# Reading a Nanobody Interface on a GFA Family Protein

The target is a GFA family protein from Alphaproteobacteria, a member of a family named after a glutathione-dependent formaldehyde-activating enzyme. The sequence may be only one domain of the full protein.

Target sequence: MTSEITGGCLCGGVRYRASGTPLNSRICHCRQCQKAVGAAFNARILFPADQVHLEGRHKTRHSSSDLLRGFCPDCGTSVFTHRLSSDWISVTAGSLDRP

The site is a mixed surface of strands, loops and a short stretch of helix. Leu54, Leu68 and Leu84 offer greasy patches, His53, His58, His62 and His82 add polar rings, and Asp50, Asp66 and Asp87 bring negative charge. Exposed backbone around Gly56 and His58 can also form hydrogen bonds.

The binder is a nanobody, a single antibody domain that usually grips its target with three loops, CDR1 to CDR3. Its residues are numbered sequentially along the chain shown, not by an antibody scheme.

Starting binder: QVKLEESGGGSVQAGGSLRLSCAASGHISDIYIMGWFRQVPGKEREGVARIVSTDGVAWYADSVRDRFTISQDNAKNTVYLQMNSLKLEDTAIYYCTLLNLYITSPGEPPRVWGQGTQVTVSS

Predicted structure:
Amino acid sequence: MTSEITGGCLCGGVRYRASGTPLNSRICHCRQCQKAVGAAFNARILFPADQVHLEGRHKTRHSSSDLLRGFCPDCGTSVFTHRLSSDWISVTAGSLDRP
Amino acid sequence: QVKLEESGGGSVQAGGSLRLSCAASGHISDIYIMGWFRQVPGKEREGVARIVSTDGVAWYADSVRDRFTISQDNAKNTVYLQMNSLKLEDTAIYYCTLLNLYITSPGEPPRVWGQGTQVTVSS
Repeated sequence: MTSEITGGCLCGGVRYRASGTPLNSRICHCRQCQKAVGAAFNARILFPADQVHLEGRHKTRHSSSDLLRGFCPDCGTSVFTHRLSSDWISVTAGSLDRP
Repeated sequence: QVKLEESGGGSVQAGGSLRLSCAASGHISDIYIMGWFRQVPGKEREGVARIVSTDGVAWYADSVRDRFTISQDNAKNTVYLQMNSLKLEDTAIYYCTLLNLYITSPGEPPRVWGQGTQVTVSS
């Protein structure tokens, strides 16, 4: 049985679908994550990068040489992070359609 | 659909150099990551080097750092892997890959693989 996890930004301009079973779910309290999402922690769900289908116009910004963060430029929602070394994409739990 | 055309590769003695090329064509988004994975038969693919299209920031596996350099020519949607000081353990099939971080056509996979290019390093 294949599950599909969906989500997106506040305004709907950026959407995603992730297939298969997530690798992991994590809560990160590091200062970069706190500042990136504007909260006390960043809850996120990790997938292999090739299982995540991203749609819509998003912008990206490196928060380190290994981390690329994606967000909606229209509403500001932090949507995903890509880690180059591990080839993963994580989505923010707050952007899930069904937490 | 995105297609990847690989070139370069071949056989070289240890200590030598090779340069791989990978040209992307088709419906390519603004934000993508190109690079190479490699595979020794019987083992899992491992990442070698990747470069972010928008700013040219690159990542390298520890085993190739300081010997390999990835670069891009965005006018041609092409990336290059310069492999210097090659070692026997660099022998593998090298697969170009593109990870599309902005998909405009439903049903397209987020990642595309090339056909693979053999690199053989001999003593």

Each trial changed the best design so far, called the parent, and a variant became the new parent only if it was predicted to bind better. All structures and outcomes here are computed estimates, and only experiments could confirm them.

## 1. L99P and R111Q

Both replacements fell in CDR3 of the starting design. Leu99 packed on the target's Ala49, while Arg111 lay against Asp50 and formed a salt bridge with Asp87.

Predicted annotation for the pair: affinity-reducing. The parent stayed. The model could not place this variant with confidence, so its new contacts cannot be read. Glutamine is polar but uncharged, so losing the salt bridge to Asp87 probably hurt, though L99P may share the blame.

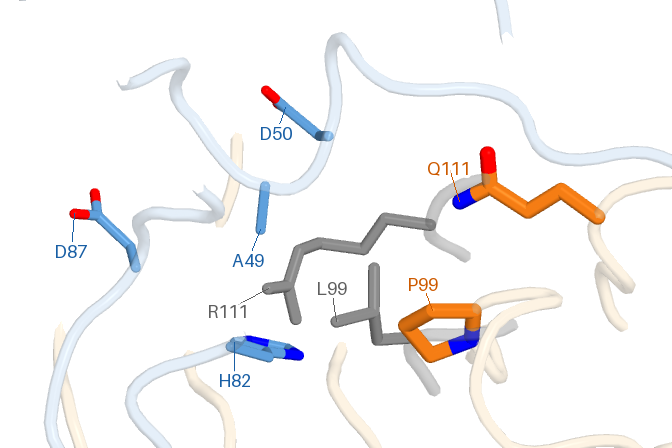
Close-up of L99P and R111Q near target residues Ala49, Asp50, His82 and Asp87, with the old side chains in gray, the new ones in orange and the target in blue. Here and below, any dashes link polar atoms that lie close in one sampled model; only those that persist from model to model count as bonds in the text.

## 2. D55Y and I103T

The starting design was again the parent. Asp55, in CDR2, hydrogen-bonded to the target's His62. Ile103, in CDR3, packed on His53 and paired backbone to backbone with Leu54.

D55Y with I103T in the binder was expected to lower affinity for the target, and the parent was kept. No trustworthy placement emerged. Tyrosine is larger than aspartate and lacks its negative charge, so the link to His62 was probably lost. The pair does not show what I103T did alone.

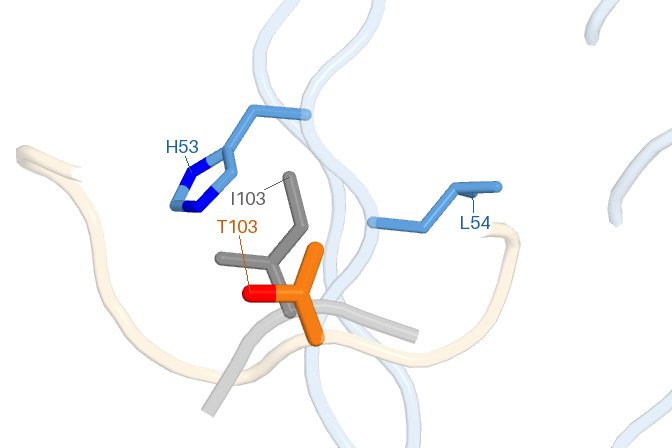
Close-up of I103T, with the variant laid onto the parent's pose, near target residues His53 and Leu54.

## 3. R50G and V57I

Two CDR2 positions changed in the same parent. Arg50 hydrogen-bonded through its side chain to the backbone of the target's Leu84 and packed on Asp87. Val57 packed on His62 and Ser65.

Next to the parent, the R50G and V57I variant was predicted to bind the target worse, so it was dropped. Its pose was too uncertain to list new contacts. Glycine has no side chain to replace arginine's reach, which is the likelier loss; V57I merely enlarged a greasy residue, but its effect was not isolated.

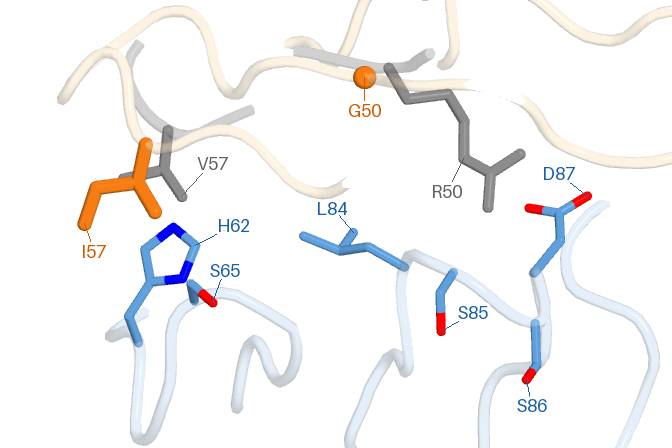
Close-up of V57I and R50G near target residues His62, Ser65, Leu84, Ser85, Ser86 and Asp87.

## 4. L99F and L101P

The parent was still the starting design. Leu99 packed on the target's Ala49, and Leu101 used its own backbone to hydrogen-bond with His58. Both sit in CDR3.

Predicted annotation for L99F with L101P: affinity-reducing. The design did not advance, and the model gave no reliable picture of how it would sit. Proline stiffens the chain, so it may have disturbed the backbone bond to His58. The bulkier Phe99 could also have contributed.

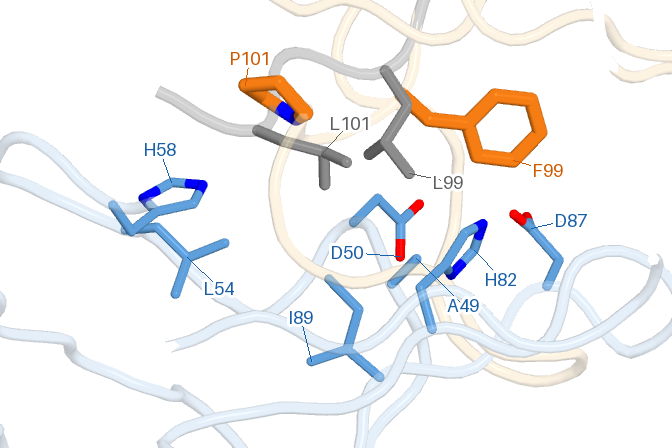
Close-up of L101P and L99F, with the variant laid onto the parent's pose, near target residues Ala49, Asp50, Leu54, His58, His82, Asp87 and Ile89.

## 5. I31E, V57T and I103Y

This trial touched all three loops of the same parent. Ile31, in CDR1, made only slight contact with the target's His58 and Thr60. Val57, in CDR2, packed on His62 and Ser65. Ile103, in CDR3, lay on His53 and shared a backbone pairing with Leu54.

The triple replacement in the binder was expected to lower affinity for the target, and the parent remained. With no dependable pose, the contacts cannot assign the loss. One plausible factor is that tyrosine is much bulkier than isoleucine and may have crowded the strand around Leu54.

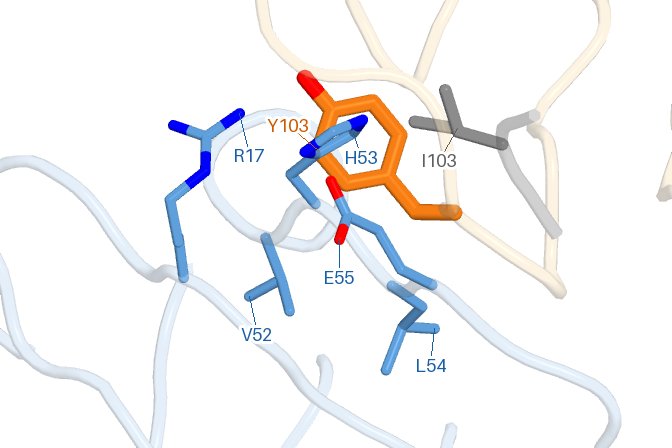
Close-up of I103Y, with the variant laid onto the parent's pose, near target residues Arg17, Val52, His53, Leu54 and Glu55.

## 6. R50I and I103M

Again in the starting design, Arg50 hydrogen-bonded to the backbone of the target's Leu84 and packed on Asp87. Ile103 packed on His53 and paired with Leu54 through the backbone.

Next to the parent, the R50I and I103M variant was predicted to bind the target about equally well. Without a gain, it was not carried forward. Here the pose was readable: Ile50 packed on Leu84, and Met103 kept the backbone pairing but not the packing on His53. Trp59 moved from Leu84 to Asp66, while Val52 lost Leu84 and Leu99 lost Ala49. Greasy contact between Ile50 and Leu84 may have offset part of what arginine had supplied.

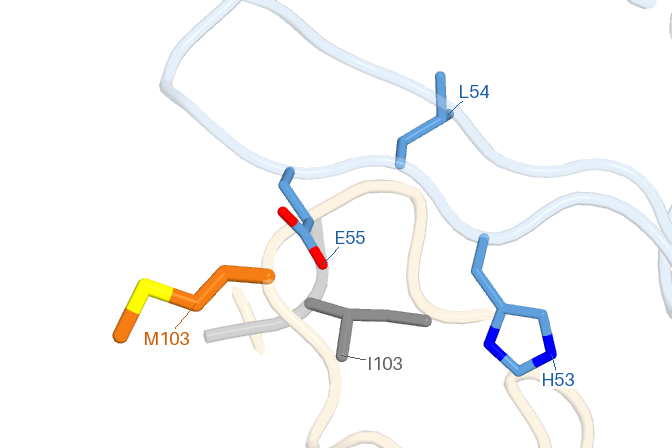
Close-up of I103M near target residues His53, Leu54 and Glu55.

## 7. R50S and L99N

In the unchanged parent, Arg50 reached the backbone of the target's Leu84 and packed on Asp87, and Leu99 packed on Ala49.

Predicted annotation for R50S with L99N: affinity-reducing. The parent held its place, and the new arrangement could not be resolved. Serine is short and uncharged, while asparagine puts a polar group where a greasy one had met Ala49. Either change could plausibly weaken the fit.

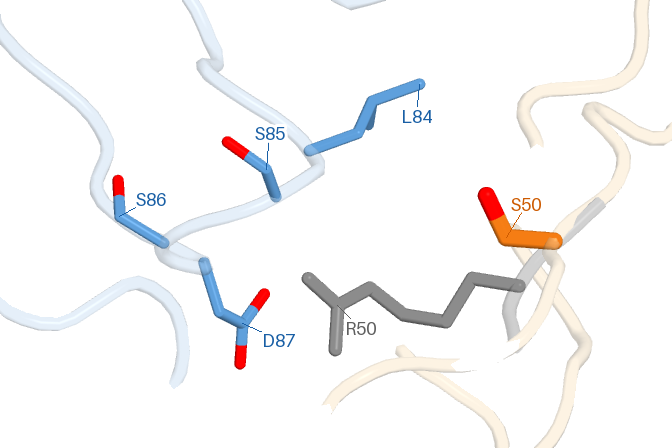
Close-up of R50S near target residues Leu84, Ser85, Ser86 and Asp87.

## 8. V52K, W59Y and Y102H

Three contact residues of the starting design changed together. In CDR2, the binder's Val52 packed on the target's Leu84, and Trp59 packed on Leu84 and Ser85. In CDR3, Tyr102 packed on Gly56, Arg57 and His58.

The combination in the binder was expected to lower affinity for the target, so nothing was carried forward. The prediction left the contacts undefined. Lysine's charge suits greasy Leu84 poorly, which offers one likely reason, but the other two replacements cannot be cleared.

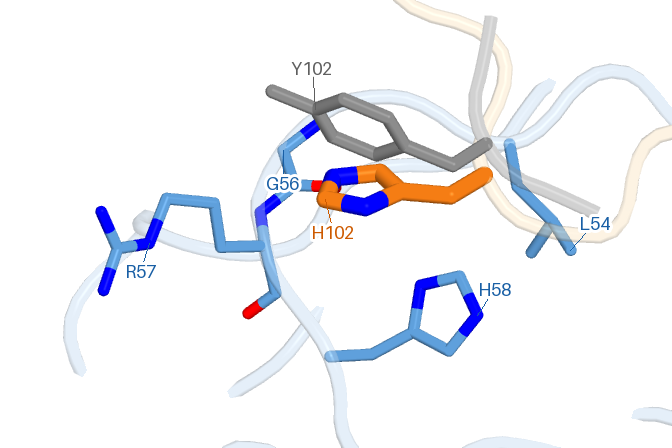
Close-up of Y102H near target residues Leu54, Gly56, Arg57 and His58.

## 9. I33F and L99Y

The same parent was used. Ile33, in CDR1, packed on the target's His82 and Leu84, and Leu99, in CDR3, packed on Ala49.

Next to the parent, the I33F and L99Y variant was predicted to bind the target worse, and it was set aside. The model reached no firm placement. Both new side chains are larger and aromatic, so crowding is a reasonable inference, though the trial cannot say at which position.

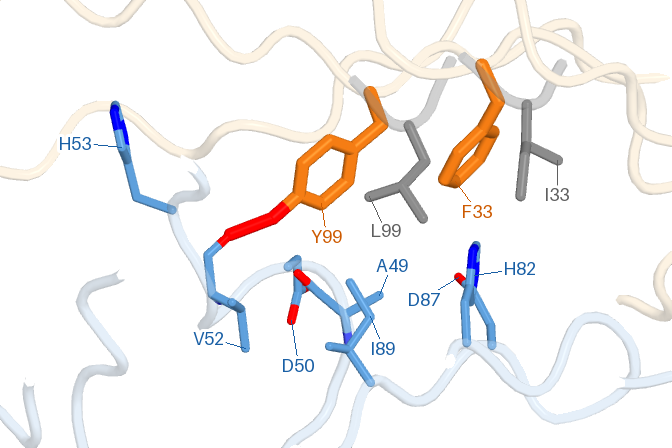
Close-up of L99Y and I33F near target residues Ala49, Asp50, Val52, His53, His82, Asp87 and Ile89.

## 10. D55Y and S105D

Asp55 of the starting design hydrogen-bonded to the target's His62. Ser105, in CDR3, had no steady contact with the target.

Predicted annotation for the two replacements: affinity-reducing. The parent survived, and again no clear set of new contacts was available. Losing aspartate's charge beside His62 is the more direct explanation, since Ser105 had no contact to lose, but an effect from the added Asp105 cannot be excluded.

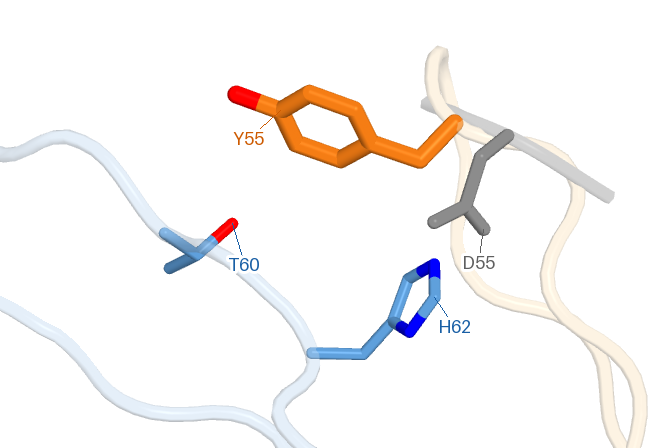
Close-up of D55Y near target residues Thr60 and His62.

## 11. R50Y and L99K

With the parent unchanged, Arg50 still bonded to the backbone of the target's Leu84 and packed on Asp87. Leu99 rested on Ala49.

R50Y with L99K in the binder was expected to lower affinity for the target, so the pair was discarded. Its docking remained unsettled. Lysine brings a long, charged chain to a position where a greasy one had packed on Ala49, a likely mismatch. The contribution of Tyr50 is unknown.

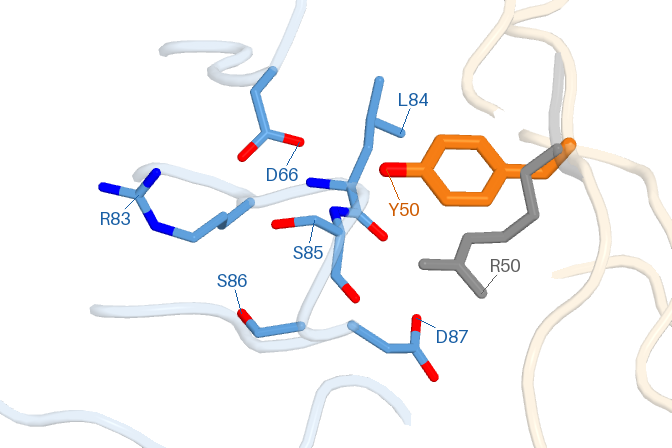
Close-up of R50Y, with the variant laid onto the parent's pose, near target residues Asp66, Arg83, Leu84, Ser85, Ser86 and Asp87.

## 12. D30H, L99F and R111K

In the starting design, Asp30 of CDR1 had no steady contact with the target. Leu99 packed on Ala49, and Arg111 packed on Asp50 while forming a salt bridge with Asp87.

Next to the parent, the triple variant was predicted to bind the target worse, and it went no further. No confident contacts could be assigned. Lysine preserves the positive charge at position 111, so the larger Phe99 is a more natural suspect, but the trial does not isolate it.

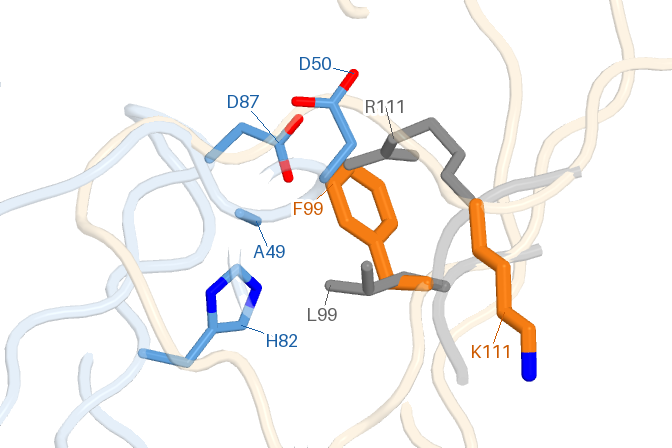
Close-up of R111K and L99F, with the variant laid onto the parent's pose, near target residues Ala49, Asp50, His82 and Asp87.

## 13. L99I and P109S

Both replacements were in CDR3 of the starting design. Leu99 packed on the target's Ala49, while Pro109 made no steady contact.

Predicted annotation for L99I with P109S: affinity-enhancing. This variant became the new parent. Ile99 kept its place on Ala49, and Ser109 remained clear of the target. Elsewhere, Arg50 gained a hydrogen bond to His82 but lost its packing on Asp87. The binder's Val52 shifted from Leu84 to Leu68, Trp59 reached Asp66, and Tyr102 left His58. These mixed changes do not clearly explain the gain; at least isoleucine preserved the greasy character of position 99.

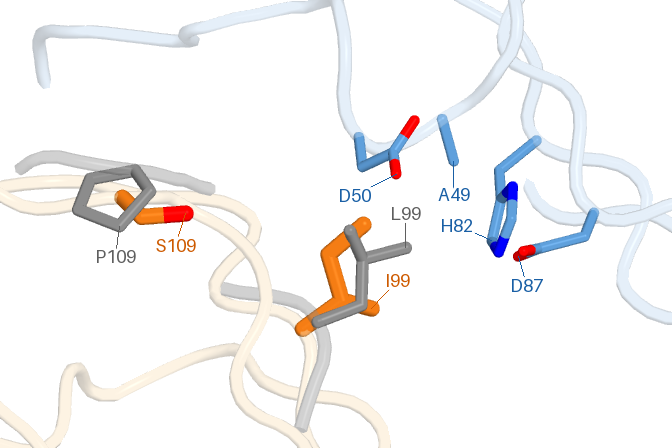
Close-up of L99I and P109S near target residues Ala49, Asp50, His82 and Asp87.

## 14. Y102R and I103T

The parent now carried Ile99 and Ser109. Its Tyr102 packed on the target's Gly56 and Arg57, while Ile103 packed on His53 and paired with Leu54 through the backbone.

Y102R with I103T in the binder was expected to raise affinity for the target by a large margin, and the variant became the parent. Arg102 used its side chain to hydrogen-bond with the backbone of Gly56 and His58, and also packed on His58. Thr103 kept both of its predecessor's contacts, and Leu101 gained packing on His82. Arginine's capacity for several hydrogen bonds probably helped, although the two replacements were not separated.

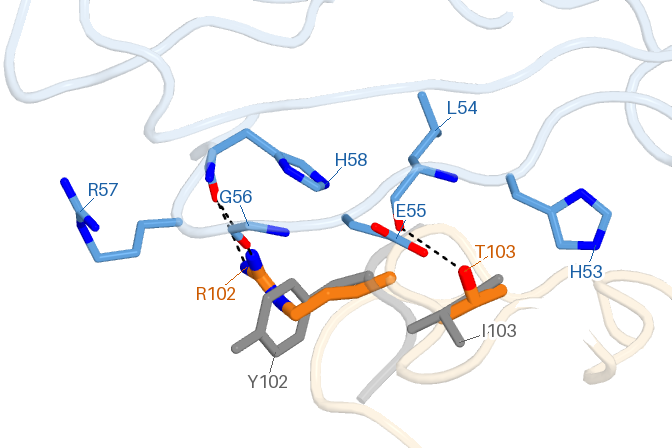
Close-up of Y102R and I103T near target residues His53, Leu54, Glu55, Gly56, Arg57 and His58.

## 15. V52A and I99R

In this newer parent, the binder's Val52 packed on the target's Leu68, and Ile99 packed on Ala49 and Asp50.

Next to the parent, the V52A and I99R variant was predicted to bind the target far worse, so the parent was retained. Its pose was not reliable enough to interpret. Alanine offers less greasy surface than valine, and arginine is much longer than isoleucine. Either could have spoiled the packing, even with acidic Asp50 close to position 99.

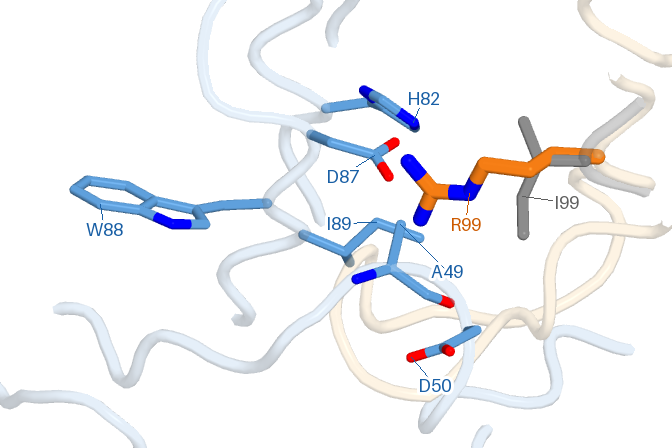
Close-up of I99R, with the variant laid onto the parent's pose, near target residues Ala49, Asp50, His82, Asp87, Trp88 and Ile89.

## 16. R50I, I99L and R111K

The parent was still the design from trial 14. Arg50 packed on the target's Leu84, hydrogen-bonded to its backbone and formed a salt bridge with Asp87. Ile99 packed on Ala49 and Asp50. Arg111 packed on Asp50 and also bridged to Asp87.

Predicted annotation for the three together: affinity-enhancing. They were carried forward. Ile50 kept packing on Leu84, Leu99 touched Ala49 and His82, and Lys111 preserved both of arginine's contacts. The binder's Val52 gained Leu84, Asp55 gained a hydrogen bond to His62, and Phe37 shifted from Asp87 to Ser85. Ile31 lost Thr60, and Val57 lost Ser65. Since Lys111 still met Asp87's charge, a greasy residue at position 50 may have been affordable.

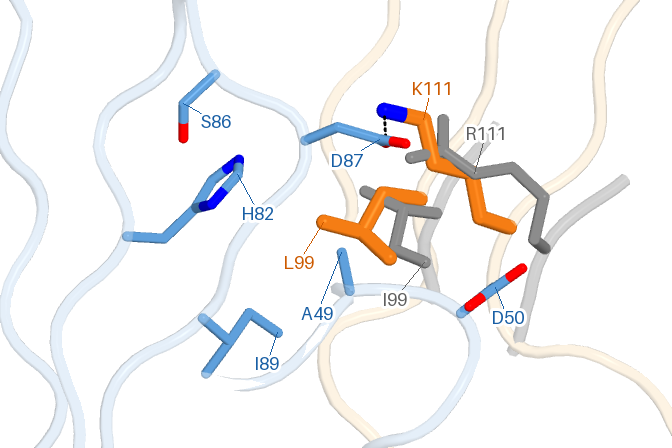
Close-up of R111K and I99L near target residues Ala49, Asp50, His82, Ser86, Asp87 and Ile89.

## 17. I31L, L99F and L101P

The parent now included Ile50, Leu99 and Lys111. Ile31 had marginal contact with the target's His58 and Thr60. Leu99 packed on Ala49 and His82. Leu101 packed on Leu54 and hydrogen-bonded to His58 through its own backbone.

The triple replacement in the binder was expected to lower affinity for the target sharply, leaving the parent in place. No dependable new contacts emerged. Rigid Pro101 and bulky Phe99 both threatened an established part of CDR3, so disruption there is the likeliest reading, with no way to divide the blame.

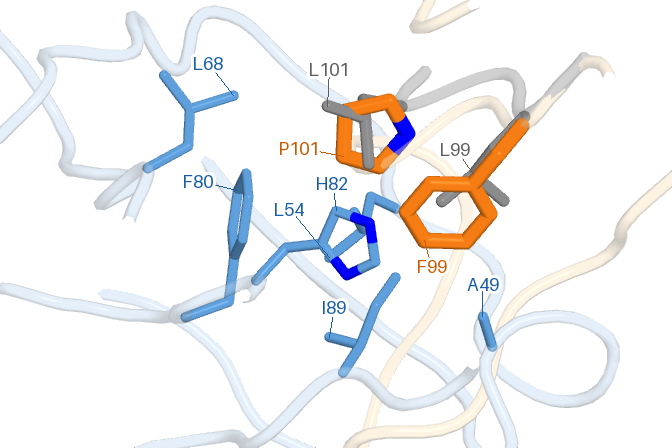
Close-up of L101P and L99F, with the variant laid onto the parent's pose, near target residues Ala49, Leu54, Leu68, Phe80, His82 and Ile89.

## The final design

The best design overall was the one from trial 16, predicted to bind far better than the starting binder. It differs from the start by R50I, Y102R, I103T, P109S and R111K; position 99 went from leucine to isoleucine and back.

Final binder: QVKLEESGGGSVQAGGSLRLSCAASGHISDIYIMGWFRQVPGKEREGVAIIVSTDGVAWYADSVRDRFTISQDNAKNTVYLQMNSLKLEDTAIYYCTLLNLRTTSPGESPKVWGQGTQVTVSS

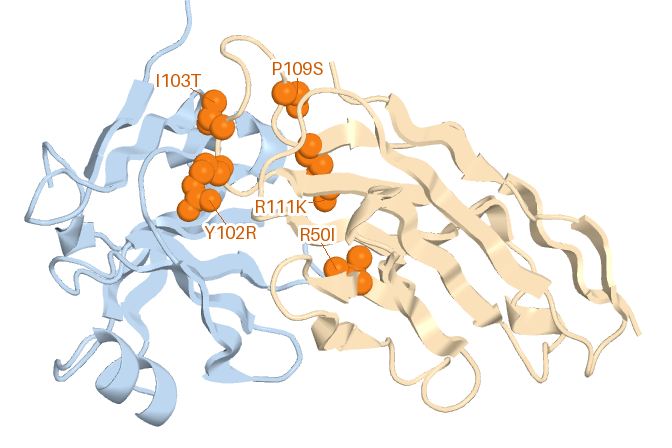
The whole final complex, with the target in pale blue, the binder in pale orange and the side chains that differ from the start shown as orange spheres.

## What this target wants from a binder

The predictions favor a CDR3 that combines greasy packing, backbone pairing and positive charge. Position 99 suits leucine or isoleucine against Ala49. Proline, phenylalanine, tyrosine, asparagine, lysine and arginine there all appeared in losing combinations, though never alone. Leu101 is best left in place, since proline failed both times, each time alongside L99F.

Arginine at position 102 is attractive for its predicted bonds to the backbone of Gly56 and His58. Threonine at 103 can keep the pairing with Leu54, but it was favored only alongside Y102R and lost alongside D55Y. Position 111 appears to want a positive charge facing Asp50 and Asp87. Lysine can provide it, although one lysine combination lost.

In CDR2, isoleucine at position 50 can pack on Leu84, and it appeared in one neutral and one improved combination. Glycine, serine and tyrosine there fell in losing ones. Val52, Val57 and Trp59 are sensible to keep for packing, as is Asp55 for its possible bond to His62. In CDR1, Ile33 suits His82 and Leu84.

What the predictions advise against is bulk or charge at position 99, proline at 101, and loss of positive charge at 111. Because every trial combined replacements, these are working preferences, and single changes would be needed to test them.